# Reading a nanobody interface with ThiS, one change at a time

A phenylalanine sits in a loop near the end of our target, offering an aromatic ring beside an exposed strand. The target is the thiamine biosynthesis protein ThiS from a Candidatus Bathyarchaeota archaeon, and the binder is a nanobody. Every structure here is model-generated, and every binding effect is predicted from those interfaces, not measured.

Target sequence: MSKEERIQPVKIIIPKNEKSLRNLLKENNVLIQVKNGHRIVLMEGKSLTDLDQVIPLGKKIVVISFSVLGGG

Starting nanobody: QVQLVESGGGLVQPGGSLRLSCAASGSIFSSANHGWYRQAPGKQRELVAHIFSDGNTLYADSVKGRFTISRDNAKNTVYLQMNSLKPEDTAVYYCNEFSVTALLDDGVYVSIYISWGQGTQVTVSS

This is the structural model for those sequences.
């Protein structure tokens, strides 16, 4: 077992109108990667996992690439 | 050093249930995020479920309604309750611990720590 630090670029999404997380991710071509665990979604430092939650206008969504091939 | 040890795998008939455990040490368990992934022979490792430090969960579509991820912060242990098992659930199941530690360069990059366990075999066969 090993711990691995990774430095990765993020994708930043700022919605121009109020919409569901699902639609926001779909519009930005990352929905599949979030659903299969290759990306994770944060807002204000907290994970977002409910794809049907509504994201307010102007809130910064940070989508991070997440490698499943690390460690062990 | 974070160490993760999975247990609870085994052979089970279709329709059966198993509960996997993942005991963690060497970390601040309650502030980290955890997940279960699985890998069948010849396939890539795929997400089963995540549980985040704030308690939020995320499931792969193929397991929703059948699997439940949970954790016990007092025992530093993550669980995966697997019900209504199917042959396609056969795989080695891995737990992980991950944390997002920083946004770097004004949010252009992020630093992520990931640790993996060594896996436990689940076989669903009649």
């Amino acid at each position: 077992m090993s711990k691995e630090e990774r430095i990765q670029p993020v994708k930043i999404i700022i919605p121009k109108n109020e919409k569901s997380l699902r639609n926001l991710l779909k519009e930005n071509n990352v929905l599949i990667q979030v659903k299969n665990g290759h990306r994770i979604v944060l807002m204000e430092g907290k994970s977002l996992t409910d794809l049907d939650q509504v994201i307010p206008l102007g809130k910064k969504i940070v989508v991070i690439s997440f490698s499943v091939l690390g460690g062990g | 050093q974070v160490q993760l040890v999975e247990s609870g795998g085994g052979l089970v008939q279709p329709g059966g249930s198993l509960r996997l455990s993942c005991a963690a040490s060497g970390s601040i368990f309650s502030s980290a995020n955890h997940g279960w992934y699985r890998q069948a022979p010849g396939k890539q490792r795929e997400l089963v479920a995540h549980i985040f430090s704030d308690g939020n969960t995320l499931y792969a579509d193929s397991v929703k309604g059948r699997f439940t991820i949970s954790r016990d912060n007092a025992k530093n242990t993550v669980y995966l309750q697997m019900n209504s098992l199917k042959p396609e659930d056969t795989a080695v199941y891995y737990c992980n611990e991950f944390s997002v530690t920083a946004l770097l360069d004004d949010g252009v990059y992020v630093s992520i720590y990931i640790s993996w366990g060594q896996g436990t075999q689940v076989t669903v066969s009649s």

Numbering is sequential along each chain. That phenylalanine is target F66. The binder's CDR3 pairs backbone to backbone with the target from E4 to V10, while CDR2 meets target S47 and T49. All changes are in the binder, and each candidate is compared with the reference, the best design so far.

## V100->I

Q: V100 in CDR3 rests against target L42 and I64. Would dropping V100->I from the panel mean missing a better binder?

A: Yes, keep it; it is predicted to bind better and becomes the reference. Isoleucine holds target I64 and trades L42 for I40. Its extra carbon probably fills this hydrophobic patch more snugly.

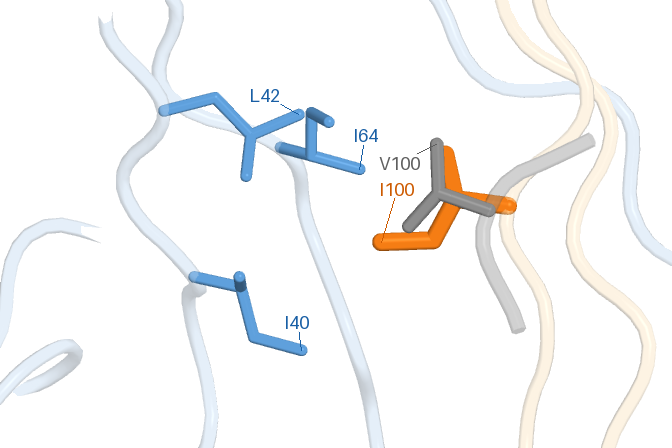
V100->I beside target I40, L42 and I64, with the old side chain gray, the new one orange and target residues blue. Here and below, any dashes link polar atoms that lie close in one sampled model; the description keeps to bonds found in a majority of the models.

## F98->L

Q: F98 in CDR3 lies against target I40 and F66. Would I regret ordering F98->L?

A: Probably; predicted binding gets worse. The complex cannot be modelled reliably, so there are no new contacts to read. Leucine is hydrophobic, but may lack the broad, flat face these neighbours need.

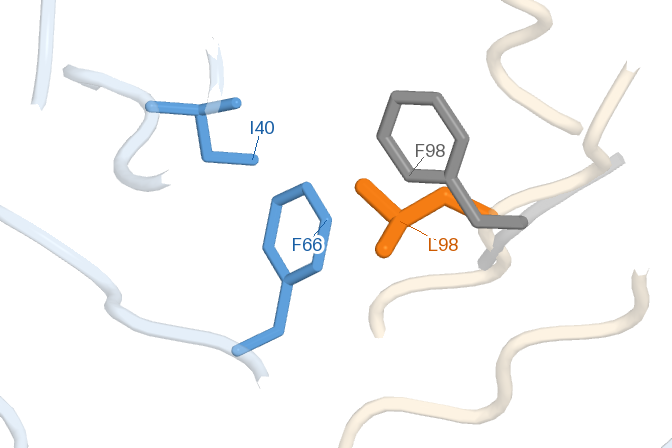
F98->L with target I40 and F66.

## N56->S/Y113->W/S115->H

Q: N56 in CDR2 hydrogen-bonds to target S47. In CDR3, Y113 leans on and hydrogen-bonds to target E5, and S115 grazes K3. Does N56->S/Y113->W/S115->H improve the binder?

A: It appears not; predicted binding worsens. Serine only brushes target T49, tryptophan skims E4, and histidine finds no lasting partner. The lost hydrogen bonds are a plausible cause, though we cannot single out one change.

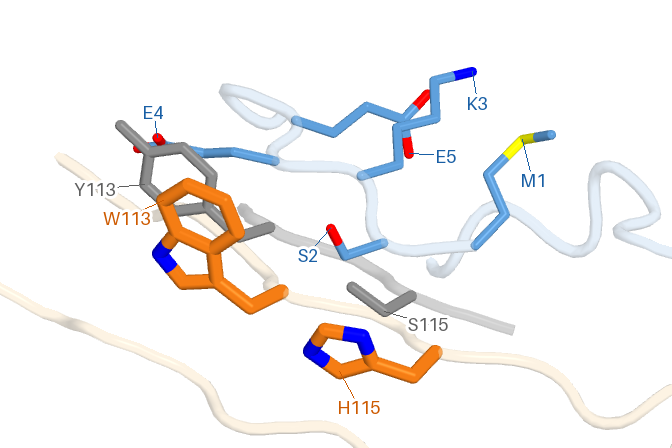
Y113->W and S115->H beside target M1 through E5.

## D54->N/F98->Y/Y109->L

Q: D54 in CDR2 hydrogen-bonds to target S47. In CDR3, F98 contacts target I40 and F66, and Y109 covers I7 and P9. Would skipping D54->N/F98->Y/Y109->L cost us a better binder?

A: No, drop it; predicted binding declines sharply, and no dependable complex emerges. A hydroxyl at the hydrophobic 98 site is one suspect, but a charge and an aromatic ring also disappear elsewhere.

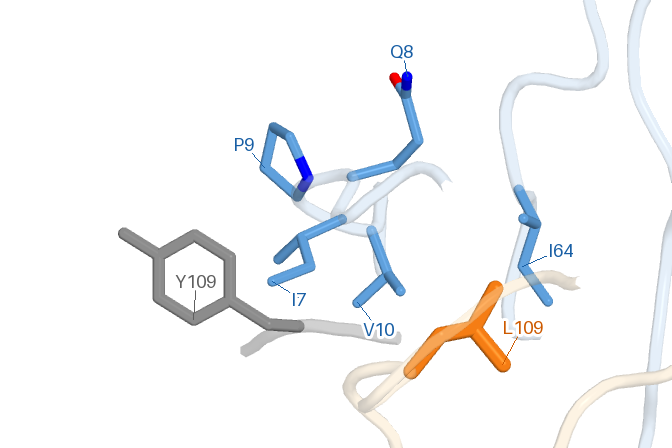
Y109->L near target I7, Q8 and P9, with the candidate laid onto the reference's pose.

## T57->S/Y113->L

Q: The backbone of T57 in CDR2 hydrogen-bonds to target T49, and Y113 engages target E5. Is T57->S/Y113->L an order I'd regret?

A: Probably; modelled binding gets worse. Serine keeps no stable contact, and leucine merely grazes target E4 and E5. Leucine has no side-chain donor for a glutamate, which may explain part of the decline.

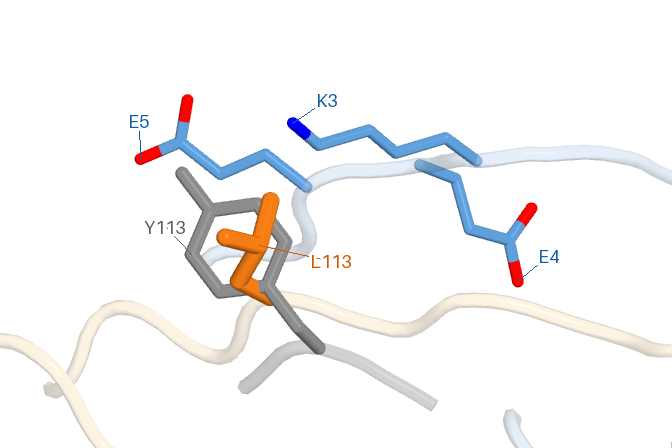
Y113->L with target K3, E4 and E5.

## F98->I

Q: Return to the F98 ring, set against target I40 and F66. Is the binder improved by F98->I?

A: It appears not; predicted binding is far worse, with no trustworthy placement of the binder. Neither leucine nor isoleucine replaces the ring, suggesting that shape matters here beyond hydrophobicity.

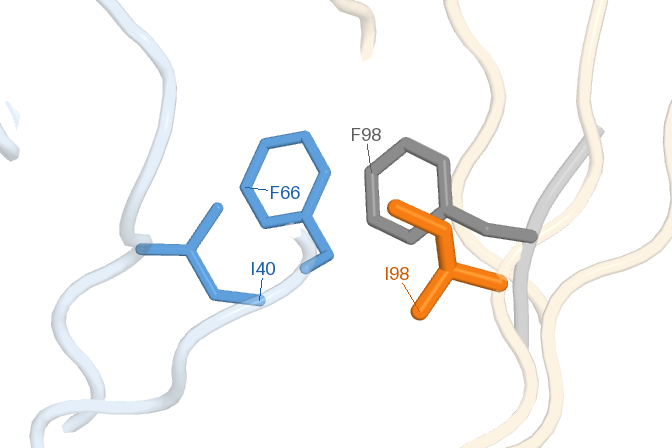
F98->I with target I40 and F66.

## S111->A/I114->L

Q: In CDR3, S111 hydrogen-bonds to target E5, while I114 pairs with the E4 backbone and touches F66. Would leaving out S111->A/I114->L mean missing a better binder?

A: Yes, keep it; predicted binding improves, and both changes enter the reference. Alanine lightly touches target R6 and I7. Leucine retains the backbone bond and leans on E4 instead of F66. With a hydrogen bond lost, these contacts do not readily explain the gain.

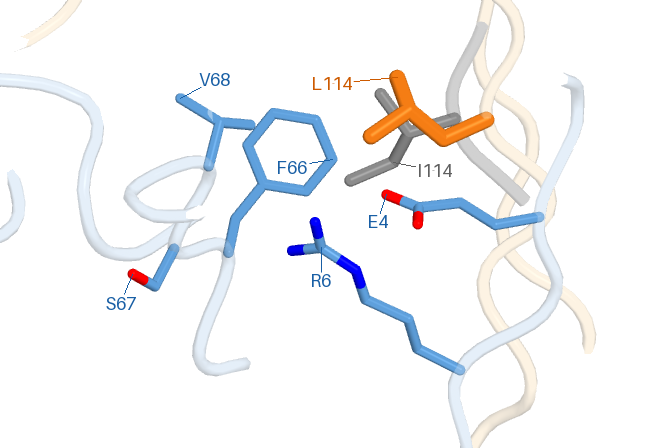
I114->L among target E4, R6, F66 and V68.

## N56->F/F98->Y/Y113->T

Q: N56 meets target S47 and T49, F98 meets I40 and F66, and Y113 meets E5. Would I regret ordering N56->F/F98->Y/Y113->T?

A: Probably; predicted binding gets much worse, and the model settles on no reliable arrangement. Phenylalanine cannot supply asparagine's hydrogen bonds, threonine is far shorter than tyrosine, and position 98 again gains a hydroxyl. Any could contribute.

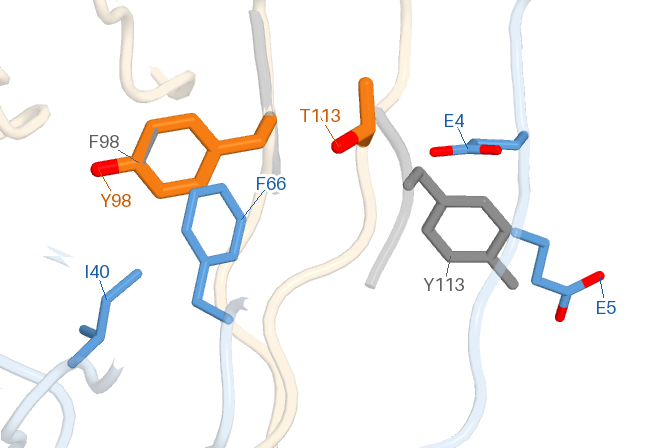
Y113->T and F98->Y near target E4, E5, I40 and F66, with the candidate laid onto the reference's pose.

## Y113->K

Q: Y113 offers both a ring and a hydrogen bond to target E5. Does Y113->K improve the binder?

A: It appears not; computed binding worsens. Lysine only skims target E4 and E5, forming no salt bridge, and binder I100 loses target I40. The flat ring probably holds this contact better than a flexible chain, even one of complementary charge.

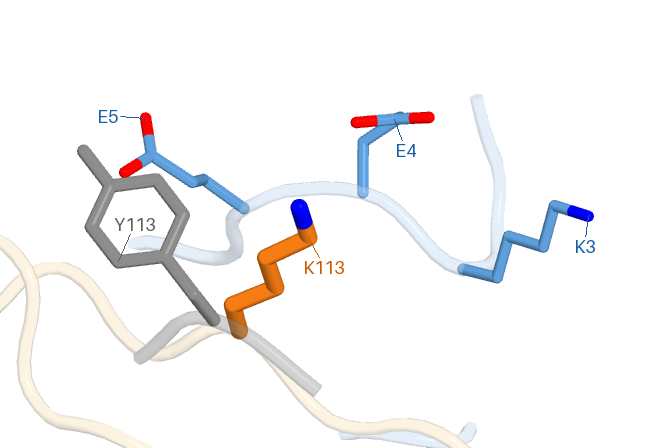
Y113->K with target K3, E4 and E5.

## G107->S/I112->L

Q: In CDR3, G107 grazes target V10, I12 and K60. I112 pairs with the R6 backbone and contacts Q8, I64 and F66. Would dropping G107->S/I112->L forfeit a better binder?

A: No, drop it; predicted binding falls steeply. The binder docks differently, leucine has no lasting partner, and binder V108 loses its backbone bond to target V10. Isoleucine's beta branch may support the paired strand, or the loop may need glycine's flexibility.

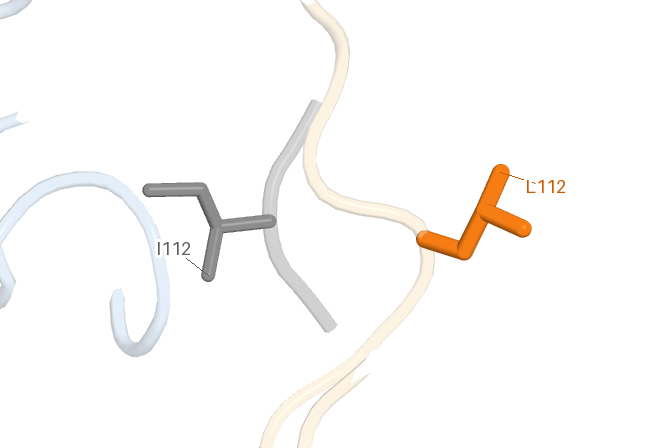
I112->L, with the old binder laid onto the new pose and no target residue close enough to draw.

## I100->V/L114->I

Q: I100 sits against target I40 and I64, and L114 lies along E4. Is I100->V/L114->I something I'd regret ordering?

A: Probably; predicted binding gets far worse. Isoleucine at 114 keeps the backbone bond and regains target F66, but valine hardly reaches I40 and I64. The earlier single change at 100 makes the shorter valine our likelier suspect.

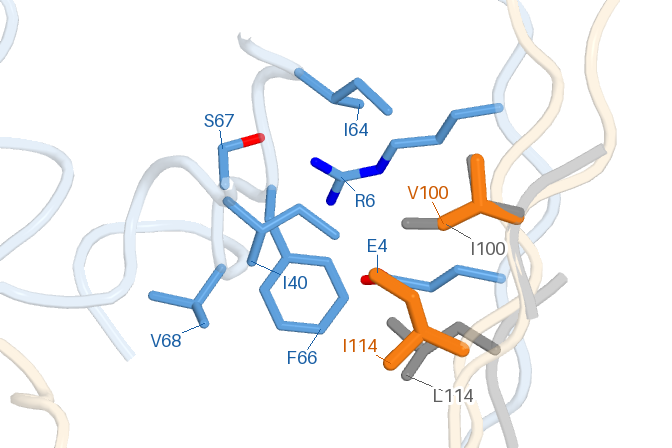
L114->I and I100->V with target E4, I40, I64 and F66.

## T57->I/V108->P/A111->K

Q: T57 and, in CDR3, V108 use their backbones to bond to target T49 and V10 respectively. A111 brushes target R6 and I7. Is the binder improved by T57->I/V108->P/A111->K?

A: It appears so; predicted binding strengthens, and all three are carried forward. Both backbone bonds persist, and lysine lies along target E5, forming a salt bridge. That charge pairing is an attractive explanation, though proline may also help by stiffening the loop.

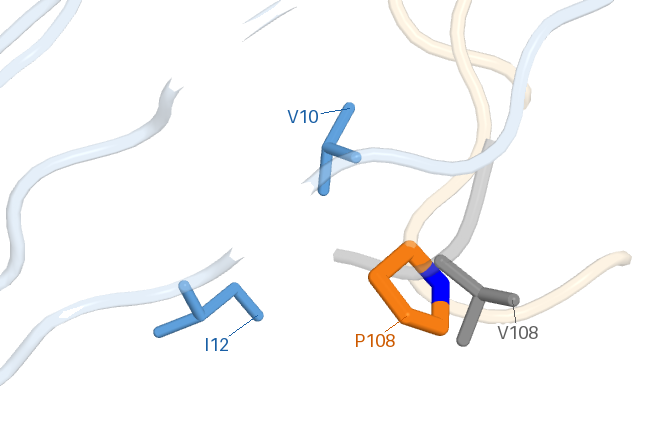
V108->P beside target V10 and I12.

## Y109->L/L114->H

Q: Y109 covers target I7 and P9, and L114 pairs with the E4 backbone. Would omitting Y109->L/L114->H mean missing a better binder?

A: No, drop it; modelled binding declines. Histidine keeps the backbone bond and touches target E4 and F66, while leucine at 109 holds P9 but loses I7. The smaller cover at 109, or a polar ring beside F66, could be responsible.

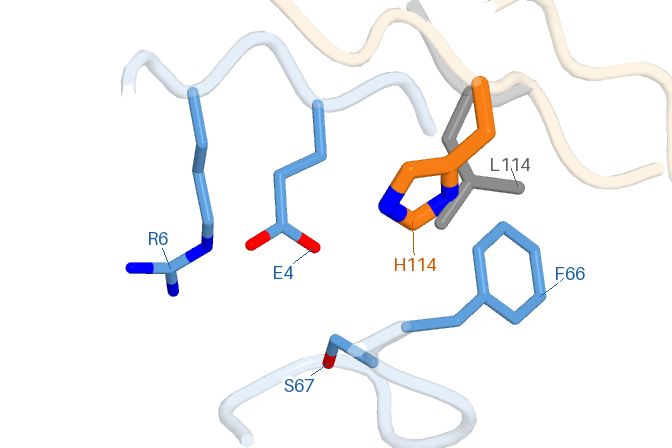
L114->H with target E4, R6, F66 and S67.

## K111->L

Q: K111 lies along target E5 and forms a salt bridge with it. Would I regret ordering K111->L?

A: Probably; predicted binding gets much worse. The binder repositions, leucine lands on target F66, and binder P108 loses its bond to V10. Earlier references managed with serine or alanine here, so lost charge seems only part of the story. A bulky hydrophobic group may favor a different docking.

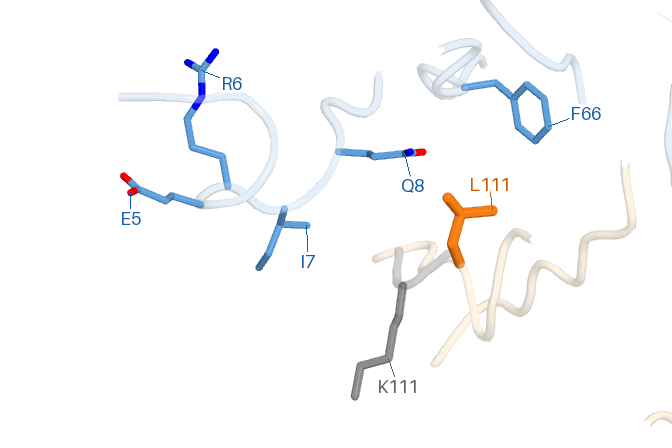
K111->L with target E5, R6, I7, Q8 and F66.

## P108->I/K111->S/L114->I

Q: P108 and L114 pair with the target backbone at V10 and E4, and K111 bridges to E5. Does P108->I/K111->S/L114->I improve the binder?

A: It appears not; predicted binding worsens. The backbone bonds remain, and I114 touches target F66. Serine offers E5 a hydrogen bond in place of the salt bridge, probably a poorer exchange, though losing proline may matter too.

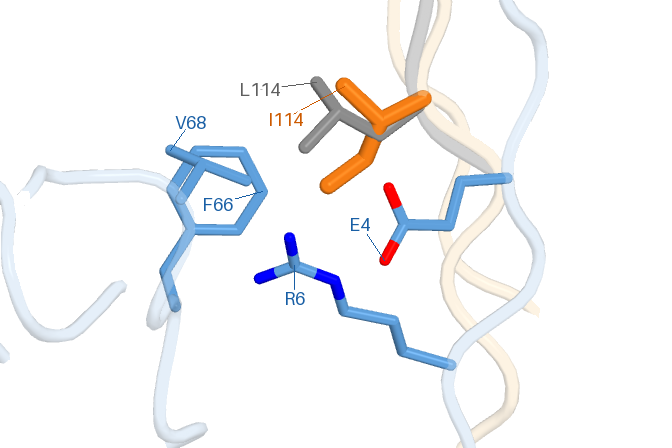
L114->I with target E4, R6, F66 and V68.

## A102->R/L114->I

Q: A102 in CDR3 has no regular target partner, and L114 pairs with the target E4 backbone. Would dropping A102->R/L114->I mean missing a better binder?

A: Yes, keep it; it is expected to bind better, and both changes join the reference. Arginine brushes target V10, I12 and V62, while isoleucine keeps the backbone bond and adds F66. Either might help, but the same change at 114 also appeared in less favorable candidates, so credit stays unassigned.

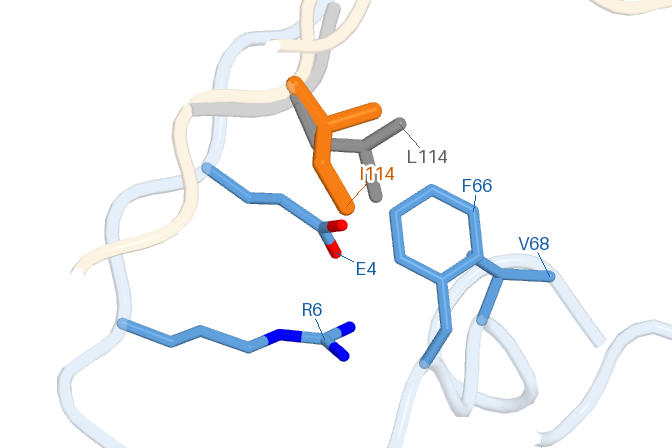
L114->I beside target E4, R6, F66 and V68.

## N56->T/I112->E

Q: N56 hydrogen-bonds to target S47 and touches T49. I112 pairs with the R6 backbone and contacts Q8 and F66. Is N56->T/I112->E an order I'd regret?

A: Probably; predicted binding gets far worse, and no credible complex forms. Burying a carboxylate beside target F66 is likely costly, and threonine may be too short to replace asparagine's bonds.

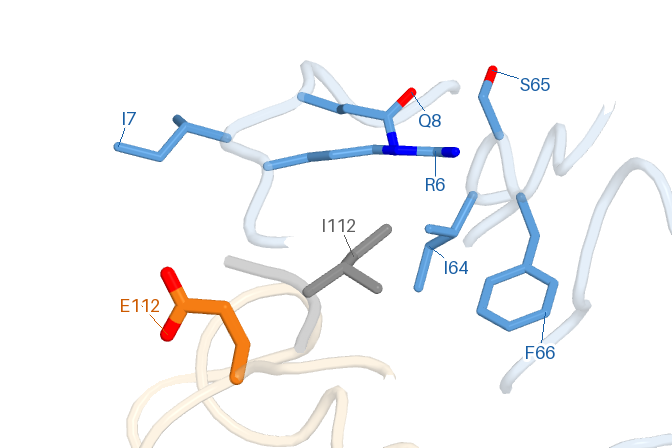
I112->E near target R6, Q8, I64 and F66, with the candidate laid onto the reference's pose.

## K111->S/Y113->K/I114->V

Q: K111 bridges to target E5 and touches I7, Y113 rests on E5, and I114 meets E4 and F66. Is the binder improved by K111->S/Y113->K/I114->V?

A: It appears not; computed binding worsens greatly, and the binder shifts. Serine only grazes target E4 through R6, lysine moves to S2, and valine pairs with the K3 backbone instead of E4. Weakening these neighbouring anchors together seems to let the strand slip out of register.

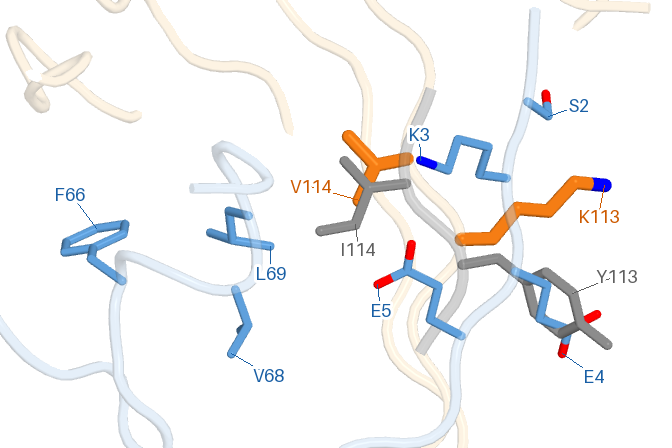
I114->V and Y113->K with target S2 through E5, F66, V68 and L69.

## What this target wants

The best design overall is the reference formed by A102->R/L114->I, predicted to bind far better than the start and with a confidently modelled interface. Its net changes are T57->I/V100->I/A102->R/V108->P/S111->K.

Final nanobody: QVQLVESGGGLVQPGGSLRLSCAASGSIFSSANHGWYRQAPGKQRELVAHIFSDGNILYADSVKGRFTISRDNAKNTVYLQMNSLKPEDTAVYYCNEFSITRLLDDGPYVKIYISWGQGTQVTVSS

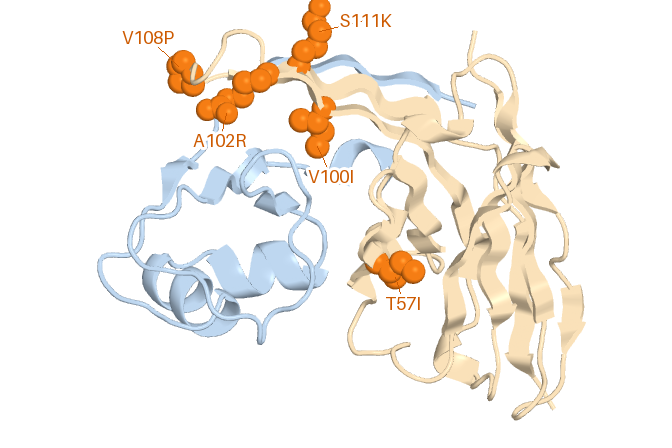
The final complex, with the target pale blue, the binder pale orange and side chains that differ from the start as orange spheres.

The predictions favor a CDR3 strand whose positions 108, 110, 112 and 114 pair with the target backbone at V10, Q8, R6 and E4. Beside it, they favor hydrophobic side chains of particular shapes: phenylalanine at 98 against target I40 and F66, and isoleucine at 100 against I40 and I64. Isoleucines at 112 and 114 also meet F66, although 114 accommodates leucine.

Target E5 is best served in these models by lysine at binder 111 and tyrosine at 113. Tyrosine at 109 covers target I7 and P9, while binder D54 and N56 supply hydrogen bonds to target S47. Those last three, like I112, were changed only in combinations, so their individual importance is less certain, as is that of I57, R102 and P108.

The predictions argue against replacing the ring at 98 or 113, shortening 100, and putting leucine at 111. More tentatively, they argue against a charge at 112 or anything else likely to unsettle the paired strand.